Designing a minibinder against bacterial 6-carboxy-5,6,7,8-tetrahydropterin synthase

The starting design is an 88-residue minibinder that lays two helices against the bacterial enzyme 6-carboxy-5,6,7,8-tetrahydropterin synthase. Nothing here rests on binding measurements; every structure and every effect is a prediction.

Target sequence: MYELRVRAWFSAAHNLRQYRGKCEALHGHNYRVEVAVRGKELGAGGMLMDFGDLKAILRDILGNFDHRYLNEVPPFDVQEPSCENIARWISEEVQKRLPPGLKVFEVTVWESEDTASSFLAEP

Starting binder sequence: GLREEERELERKKKELHRRYLRINKIIERHLLEEIREIRKRGSGEEAQREIRRKRREYKEIFELFPGSYPEDLREIEEEIEEVRRRMR

Modelled complex:
Amino acid sequence: MYELRVRAWFSAAHNLRQYRGKCEALHGHNYRVEVAVRGKELGAGGMLMDFGDLKAILRDILGNFDHRYLNEVPPFDVQEPSCENIARWISEEVQKRLPPGLKVFEVTVWESEDTASSFLAEP
Amino acid sequence: GLREEERELERKKKELHRRYLRINKIIERHLLEEIREIRKRGSGEEAQREIRRKRREYKEIFELFPGSYPEDLREIEEEIEEVRRRMR
Repeated sequence: MYELRVRAWFSAAHNLRQYRGKCEALHGHNYRVEVAVRGKELGAGGMLMDFGDLKAILRDILGNFDHRYLNEVPPFDVQEPSCENIARWISEEVQKRLPPGLKVFEVTVWESEDTASSFLAEP
Repeated sequence: GLREEERELERKKKELHRRYLRINKIIERHLLEEIREIRKRGSGEEAQREIRRKRREYKEIFELFPGSYPEDLREIEEEIEEVRRRMR
């Protein structure tokens, strides 16, 4: 079993709508995102896939949120734009774009240097 | 081709600028609403102190987008210049 990890960043603003019984104040973050992808078989060049290709997939997905107010961007126009929900959404979107035989294992989203949430895909 | 690549990069550059303008307007609207709510609750020194605190908090939010914009813009401009170099 092999694993690749890539990182990318985006900047966005959000507020949680239902926190402590009311809307949270507006927050902004430079989000750091790390994606772990696993597979059993190496292909061309002894690689699961090209790091550049995986990073491009991630950057394309994050481009939907970059420099935006998340609360007006699907799916966060109806879901809370929490770090947990962002991580899960990214995991699902990356999985759709992966070559056959590769699985997302983990997506970690850092909303600050000290705080992060991870979505762990089921084995 | 190279011409299509250049046009796509120019569209991305324009979109980044448009998003920058929109996000700043949204942040400003939220700040003004918070200030308005503070003023409904009272006036005087305590309200002014709370307003100054909110302005500082929102300044940090505004700075995320100007702070990242030069880097994001520079990356796109470098890609455009590379494509143009290949077209020469």

The binder's first helix runs along a target loop containing D66, H67, R68 and Y69, and also reaches the target's L26 and E72. Its second helix meets the target's L26 and H67 too, along with the strand residues S11 to A13 and H27 to H29. Each variant is made from the working design, the best one so far, and compared with it.

1. Does changing R to L at position 19 help or harm binding? It is predicted to harm it. In the first helix, the binder's R19 hydrogen-bonds to the backbone of the target's G63 and D66 and lies against H67 and R68. Leucine keeps only the R68 contact. Having two positive charges side by side is probably a small price for those bonds, and R19 stays.

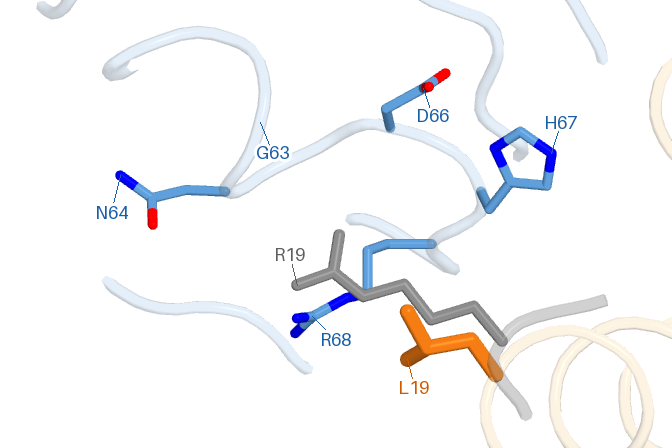
R to L at position 19 near the target's G63, D66, H67 and R68, with the old side chain gray, the new one orange and the target's residues blue. Only one of the repeated predictions is pictured each time, with dashes for its possible hydrogen bonds; only those that persist from model to model count as bonds in the text.

2. Would I to N at position 23 make a stronger or a weaker candidate? Much weaker, it seems. The binder's I23 rests against the target's R68 and Y69, and with asparagine there the binder cannot be placed reliably on the target. A polar amide is likely a poor substitute for a hydrocarbon side chain against this surface. I23 is kept.

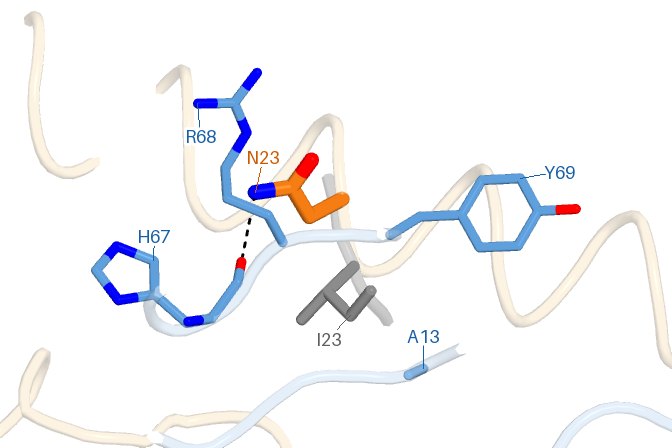
I to N at position 23, with the target's A13, H67, R68 and Y69.

3. Does a variant with R to Q at position 19, I to Q at position 61 and F to N at position 65 bind less well than the working design? Yes, far less well, by prediction. In the second helix, the binder's I61 covers the target's L26 and H27, while its F65 sits among S11, A12, A13 and H67. The variant finds no dependable binding position and is dropped. Losing nonpolar surface may be to blame, but the changes cannot be separated here.

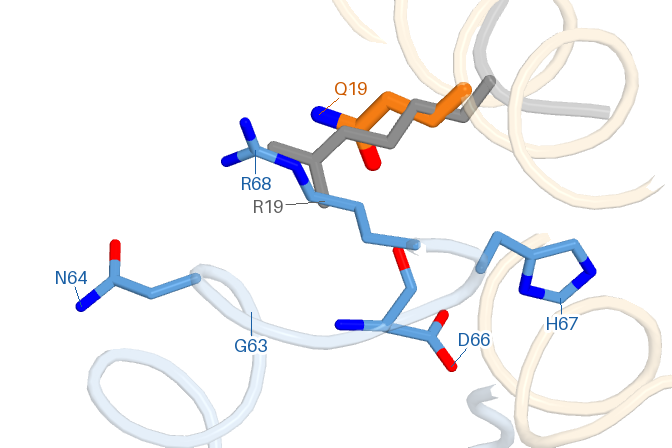
R to Q at position 19 near the target's G63, D66, H67 and R68, with the variant laid onto the earlier design's pose.

4. Does R to Q at position 19, on its own, help or harm? It harms predicted binding. Like leucine, glutamine touches only the target's R68, so polarity alone seems unable to replace arginine's reach toward G63 and D66. The loss is milder than in the previous variant, suggesting that the changes at 61, 65 or both add to the damage there. R19 remains.

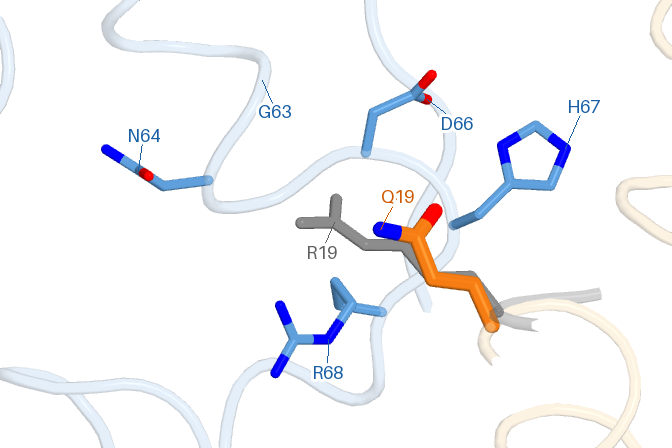
R to Q at position 19, with the target's G63, N64, D66, H67 and R68.

5. Would D to S at position 72 give a stronger or a weaker candidate? Stronger, the prediction says. The binder's D72, in the second helix, puts a negative charge close to the target's D66. Serine makes no lasting contact in this variant, so the gain probably comes from removing repulsion. This becomes the working design.

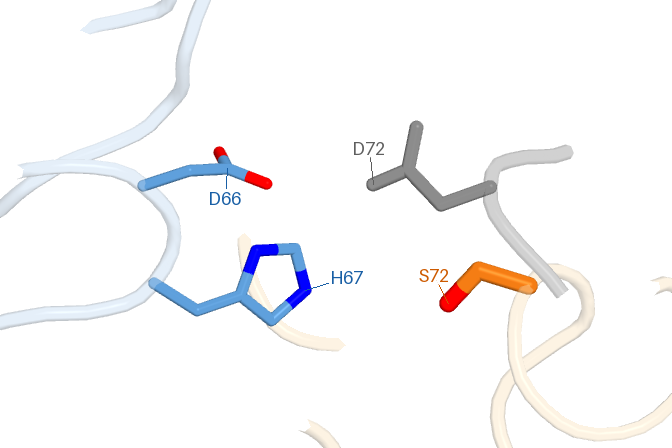
D to S at position 72, with the target's D66 and H67.

6. Does the variant with F to M at position 65 bind less well? Yes, it is expected to. Methionine still reaches the target's S11, A12 and H67, but misses A13. A broad, rigid ring seems to fill this spot better than a flexible chain, and the binder keeps F65.

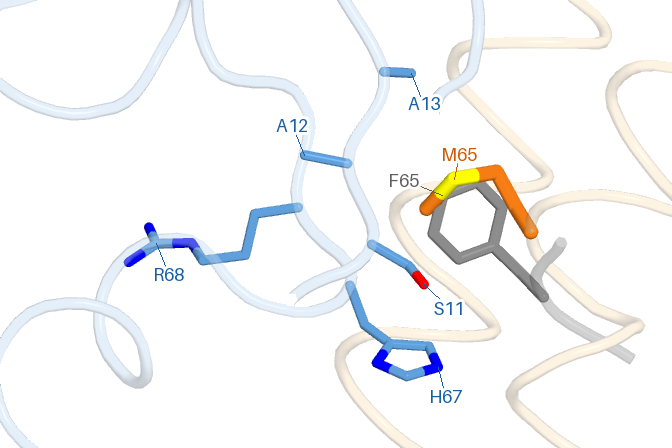
F to M at position 65, with the target's S11, A12, A13, H67 and R68.

7. Do R to W at position 19, R to E at position 22 and F to L at position 65 together help or harm? They do great harm to predicted binding. Tryptophan retains only the contact with the target's R68. Glutamate at 22 gives up the salt bridge to the target's E72. Leucine at 65 touches the target's S11 and A12 and makes a backbone hydrogen bond to H67, but no longer nestles against A13 or H67. Any of these could contribute, and none is kept.

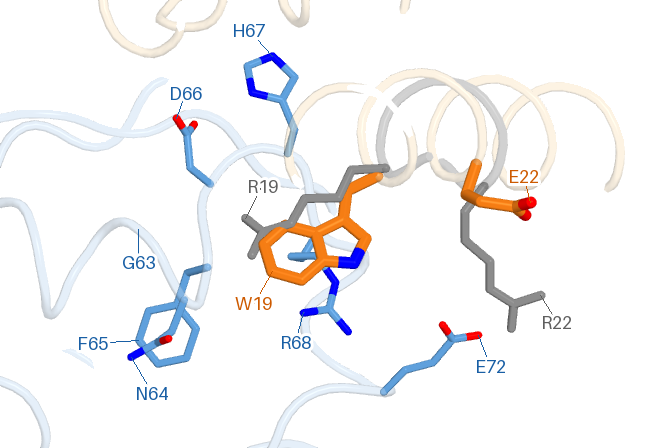
R to W at position 19 and R to E at position 22, with target residues including G63, D66, H67, R68 and E72.

8. Would I to V at position 26 be a stronger or a weaker candidate? Stronger, as modelled. Both side chains lean from the first helix onto the target's Y69, so the contacts do not explain the gain. The slightly smaller valine may simply fit more easily, and it joins the working design.

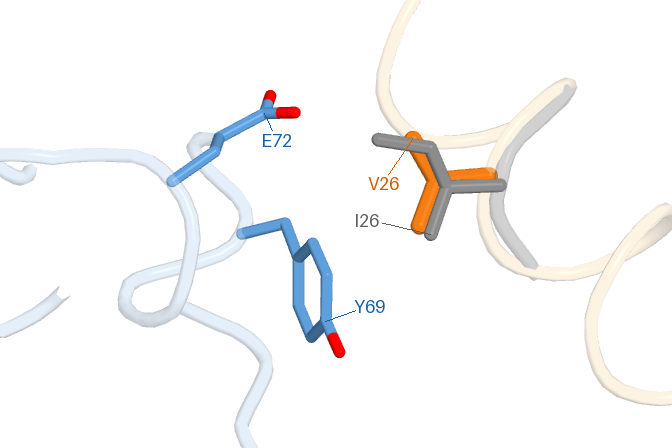
I to V at position 26, with the target's Y69 and E72.

9. Does the variant with L to F at position 64 bind less well? Yes, according to the prediction. The binder's L64 lies along the target's G28, H29 and N30, and phenylalanine adds S11. However, the binder's S68 loses its contact with the target's W9 and its hydrogen bond to S11, and the binder's Y69 no longer lies against the target's H67. In this setting the larger ring may unsettle the second helix. The change is set aside.

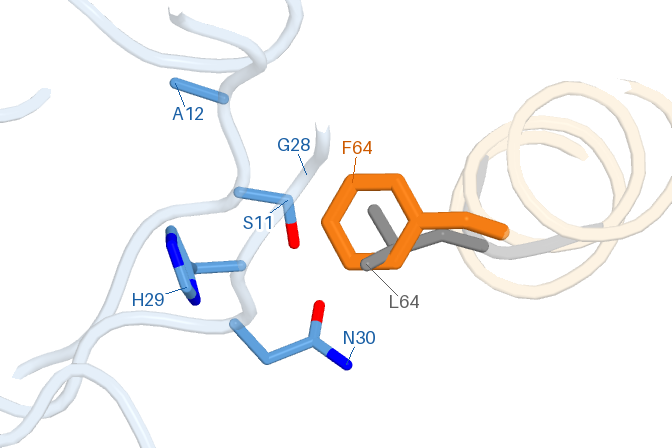
L to F at position 64, with the target's S11, A12, G28, H29 and N30.

10. Does Y to V at the binder's position 69 help or harm? It is predicted to harm binding greatly. This tyrosine rests against the target's H67 and makes a backbone hydrogen bond to it, while valine loses touch with the target. The binder's H30 also loses a hydrogen bond to the target's Y69, and the binder's S68 parts from W9 and S11. The ring may help seat the whole binder, and it stays.

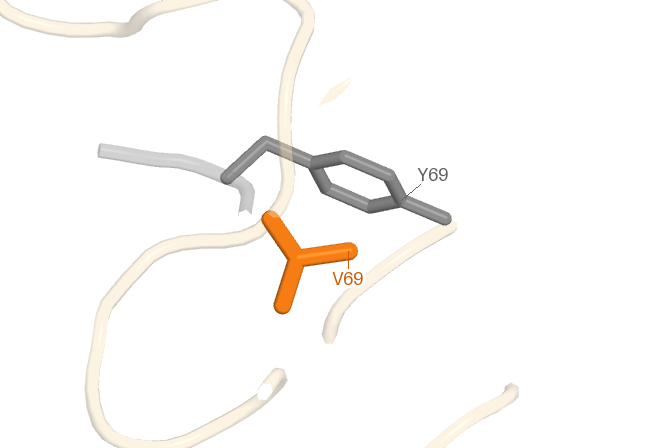
Y to V at binder position 69, with the old binder laid onto the new pose and no target residue close enough to draw.

11. Would I to L at position 23, L to F at position 64 and P to A at position 66 make a stronger or a weaker candidate? Stronger, it appears. Leucine at 23 keeps the target's Y69 and trades R68 for H67. The binder's F64 covers the same G28 to N30 stretch as leucine, and its F65 gains G28. Position 66 has no lasting target contact either way, though alanine generally suits a helix better than proline. The gain comes even though the binder's R19 lets go of the target's D66 and H67, and its Y58 leaves L26. Since phenylalanine at 64 fares worse alone, one or both of the other changes presumably accommodate or outweigh it. All three are carried forward.

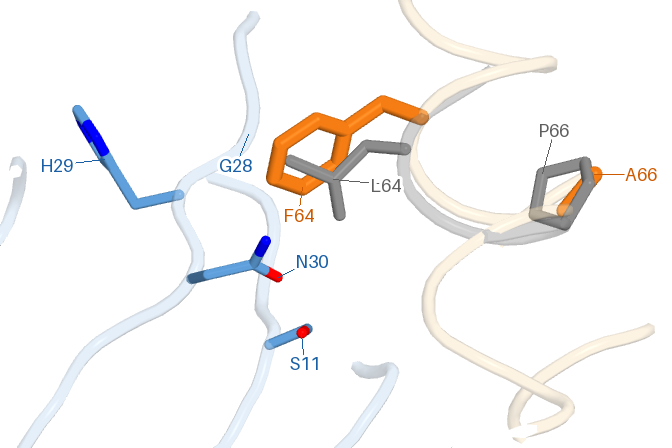
L to F at position 64 and P to A at position 66, with the target's S11, G28, H29 and N30.

12. On this new background, does Y to V at the binder's position 69 bind less well? Yes, though the predicted loss is smaller than before. Valine now touches the target's H67, but the backbone hydrogen bond is gone. So are the salt bridge from the binder's K12 to the target's D60 and the hydrogen bond from the binder's S72 to D66. The binder's R19 regains D66 and H67, and its L23 reaches R68, evidently without making up the difference. Tyrosine is retained.

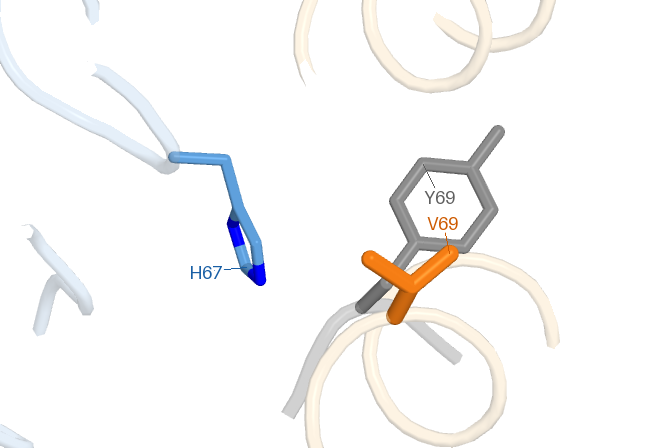
Y to V at binder position 69, with the target's H67.

13. Do E to R at position 5, I to L at position 61 and E to R at position 71 help or harm? Neither, really, in the prediction. The binder's R5 forms a new salt bridge with the target's D60, but its E8 also comes near that acid, perhaps offsetting the benefit. Leucine at 61 adds the target's H27 to L26, position 71 stays against W9, and the binder's Y20 picks up H67. The working design is unchanged.

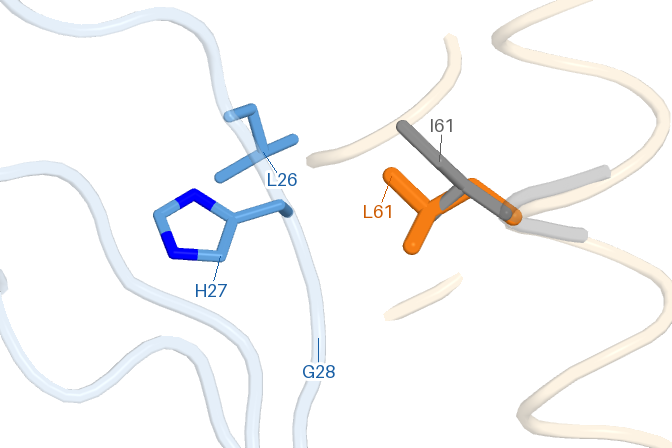
I to L at position 61, with the target's L26, H27 and G28.

14. Would I to L at position 61 alone be stronger or weaker? Neither; predicted binding seems equivalent. Leucine again touches the target's H27 as well as L26. Either branched nonpolar side chain apparently covers this patch well enough, and I61 stays.

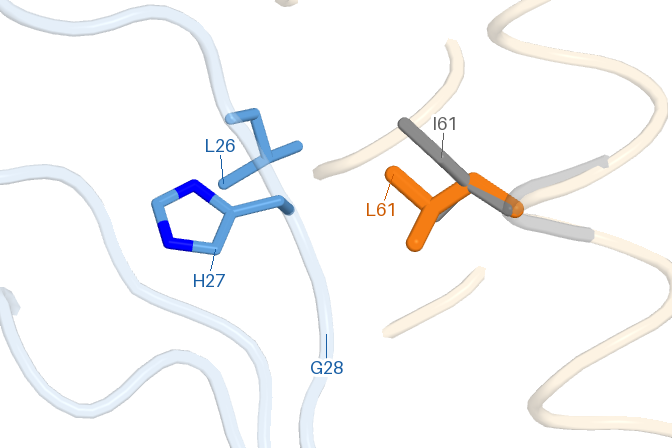
The single change of I to L at position 61, beside the target's L26, H27 and G28.

15. Does a variant with K to E at position 14, R to H at position 22 and E to R at position 71 bind less well? No, it is expected to bind about as well. Position 14 stays clear of the target. Histidine at 22 replaces the salt bridge to the target's E72 with a hydrogen bond, and position 71 rests against the target's W9 with either charge. These positions look tolerant, although opposing effects could cancel. The changes are not adopted.

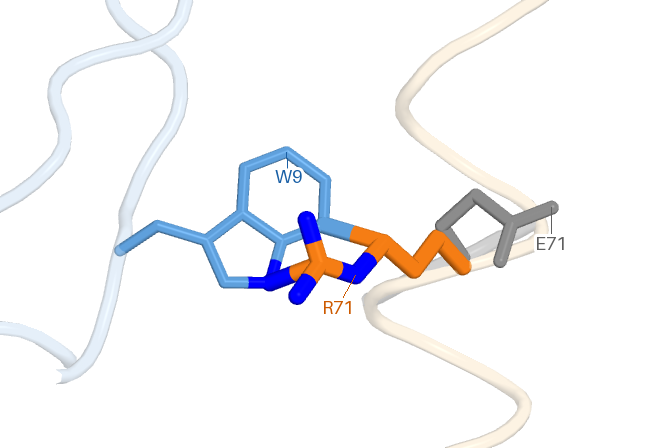
E to R at position 71, with the target's W9.

16. Does H to G at position 17 help or harm? Neither, as far as the prediction shows. This first-helix position has no regular contact with the target before or after. Glycine tends to loosen helices, but no cost is apparent here. The binder keeps H17.

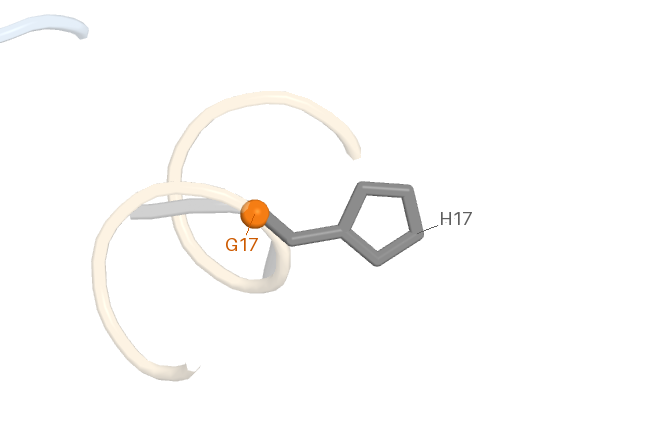
H to G at position 17, with no target residue close enough to draw.

17. Would L to W at position 16 be a stronger or a weaker candidate? Far weaker, by prediction. The binder's L16 touches the target's H67, and tryptophan extends to D66. The binder's R19 recovers its bond to D66, and its Y58 returns to the target's L26. But the K12 salt bridge to the target's D60 breaks, and the binder's E71 loses its contact with W9 and E75 its hydrogen bond there. The bulky ring probably shifts the binder's seating, so L16 stays.

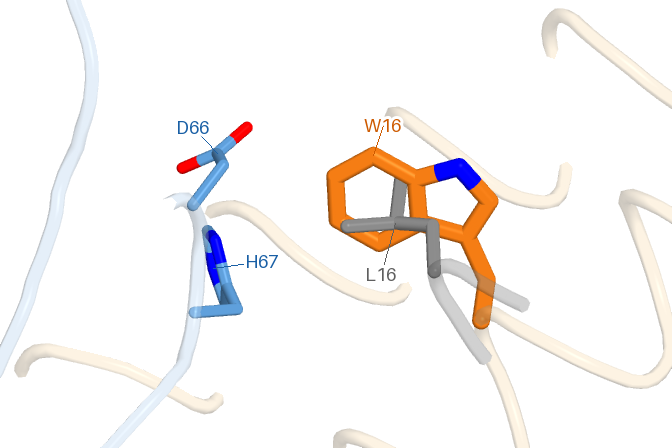
L to W at position 16, with the target's D66 and H67.

The best design overall is variant 11, predicted to bind far better than the start, with a confidently modelled interface. It carries I to L at position 23, I to V at 26, L to F at 64, P to A at 66 and D to S at 72.

Final binder sequence: GLREEERELERKKKELHRRYLRLNKVIERHLLEEIREIRKRGSGEEAQREIRRKRREYKEIFEFFAGSYPESLREIEEEIEEVRRRMR

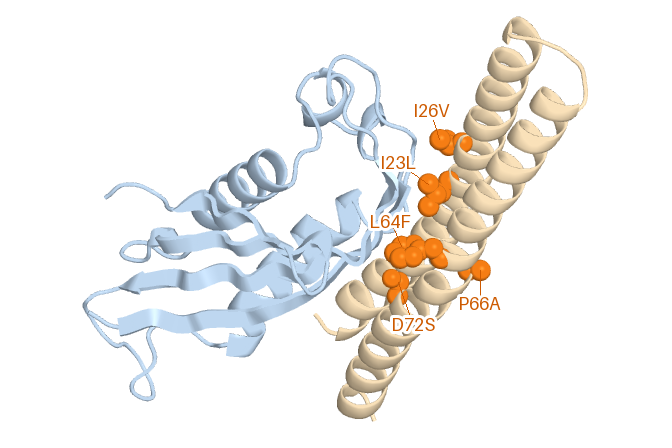
The whole final complex, with the target pale blue, the binder pale orange and the side chains that differ from the start as orange spheres.

The predictions favor a binder that surrounds the target's H67 with nonpolar and aromatic side chains: leucine at 16 and 23, phenylalanine at 65 and tyrosine at 69. The target's Y69 and L26 suit modest hydrophobic groups, with valine at binder position 26 and isoleucine or leucine at 61, alongside the untested I27 and H30. Phenylalanine at 64 is favored only in the company of the changes at 23 and 66.

Around that core, the predictions favor arginine at 19 to bond with the target's backbone at G63, and uncharged serine at 72, which in the final design hydrogen-bonds to the target's D66. At the edges, the binder's K12, R22 and E79 pair with the target's D60, E72 and R59, and its E75 bonds to W9. The things to avoid are an acid facing the target's D66, a polar amide at 23, tryptophan's bulk at 16, and replacing R19 or the rings at 65 and 69. An added local contact is no assurance of better predicted binding, especially when contacts elsewhere are lost with it.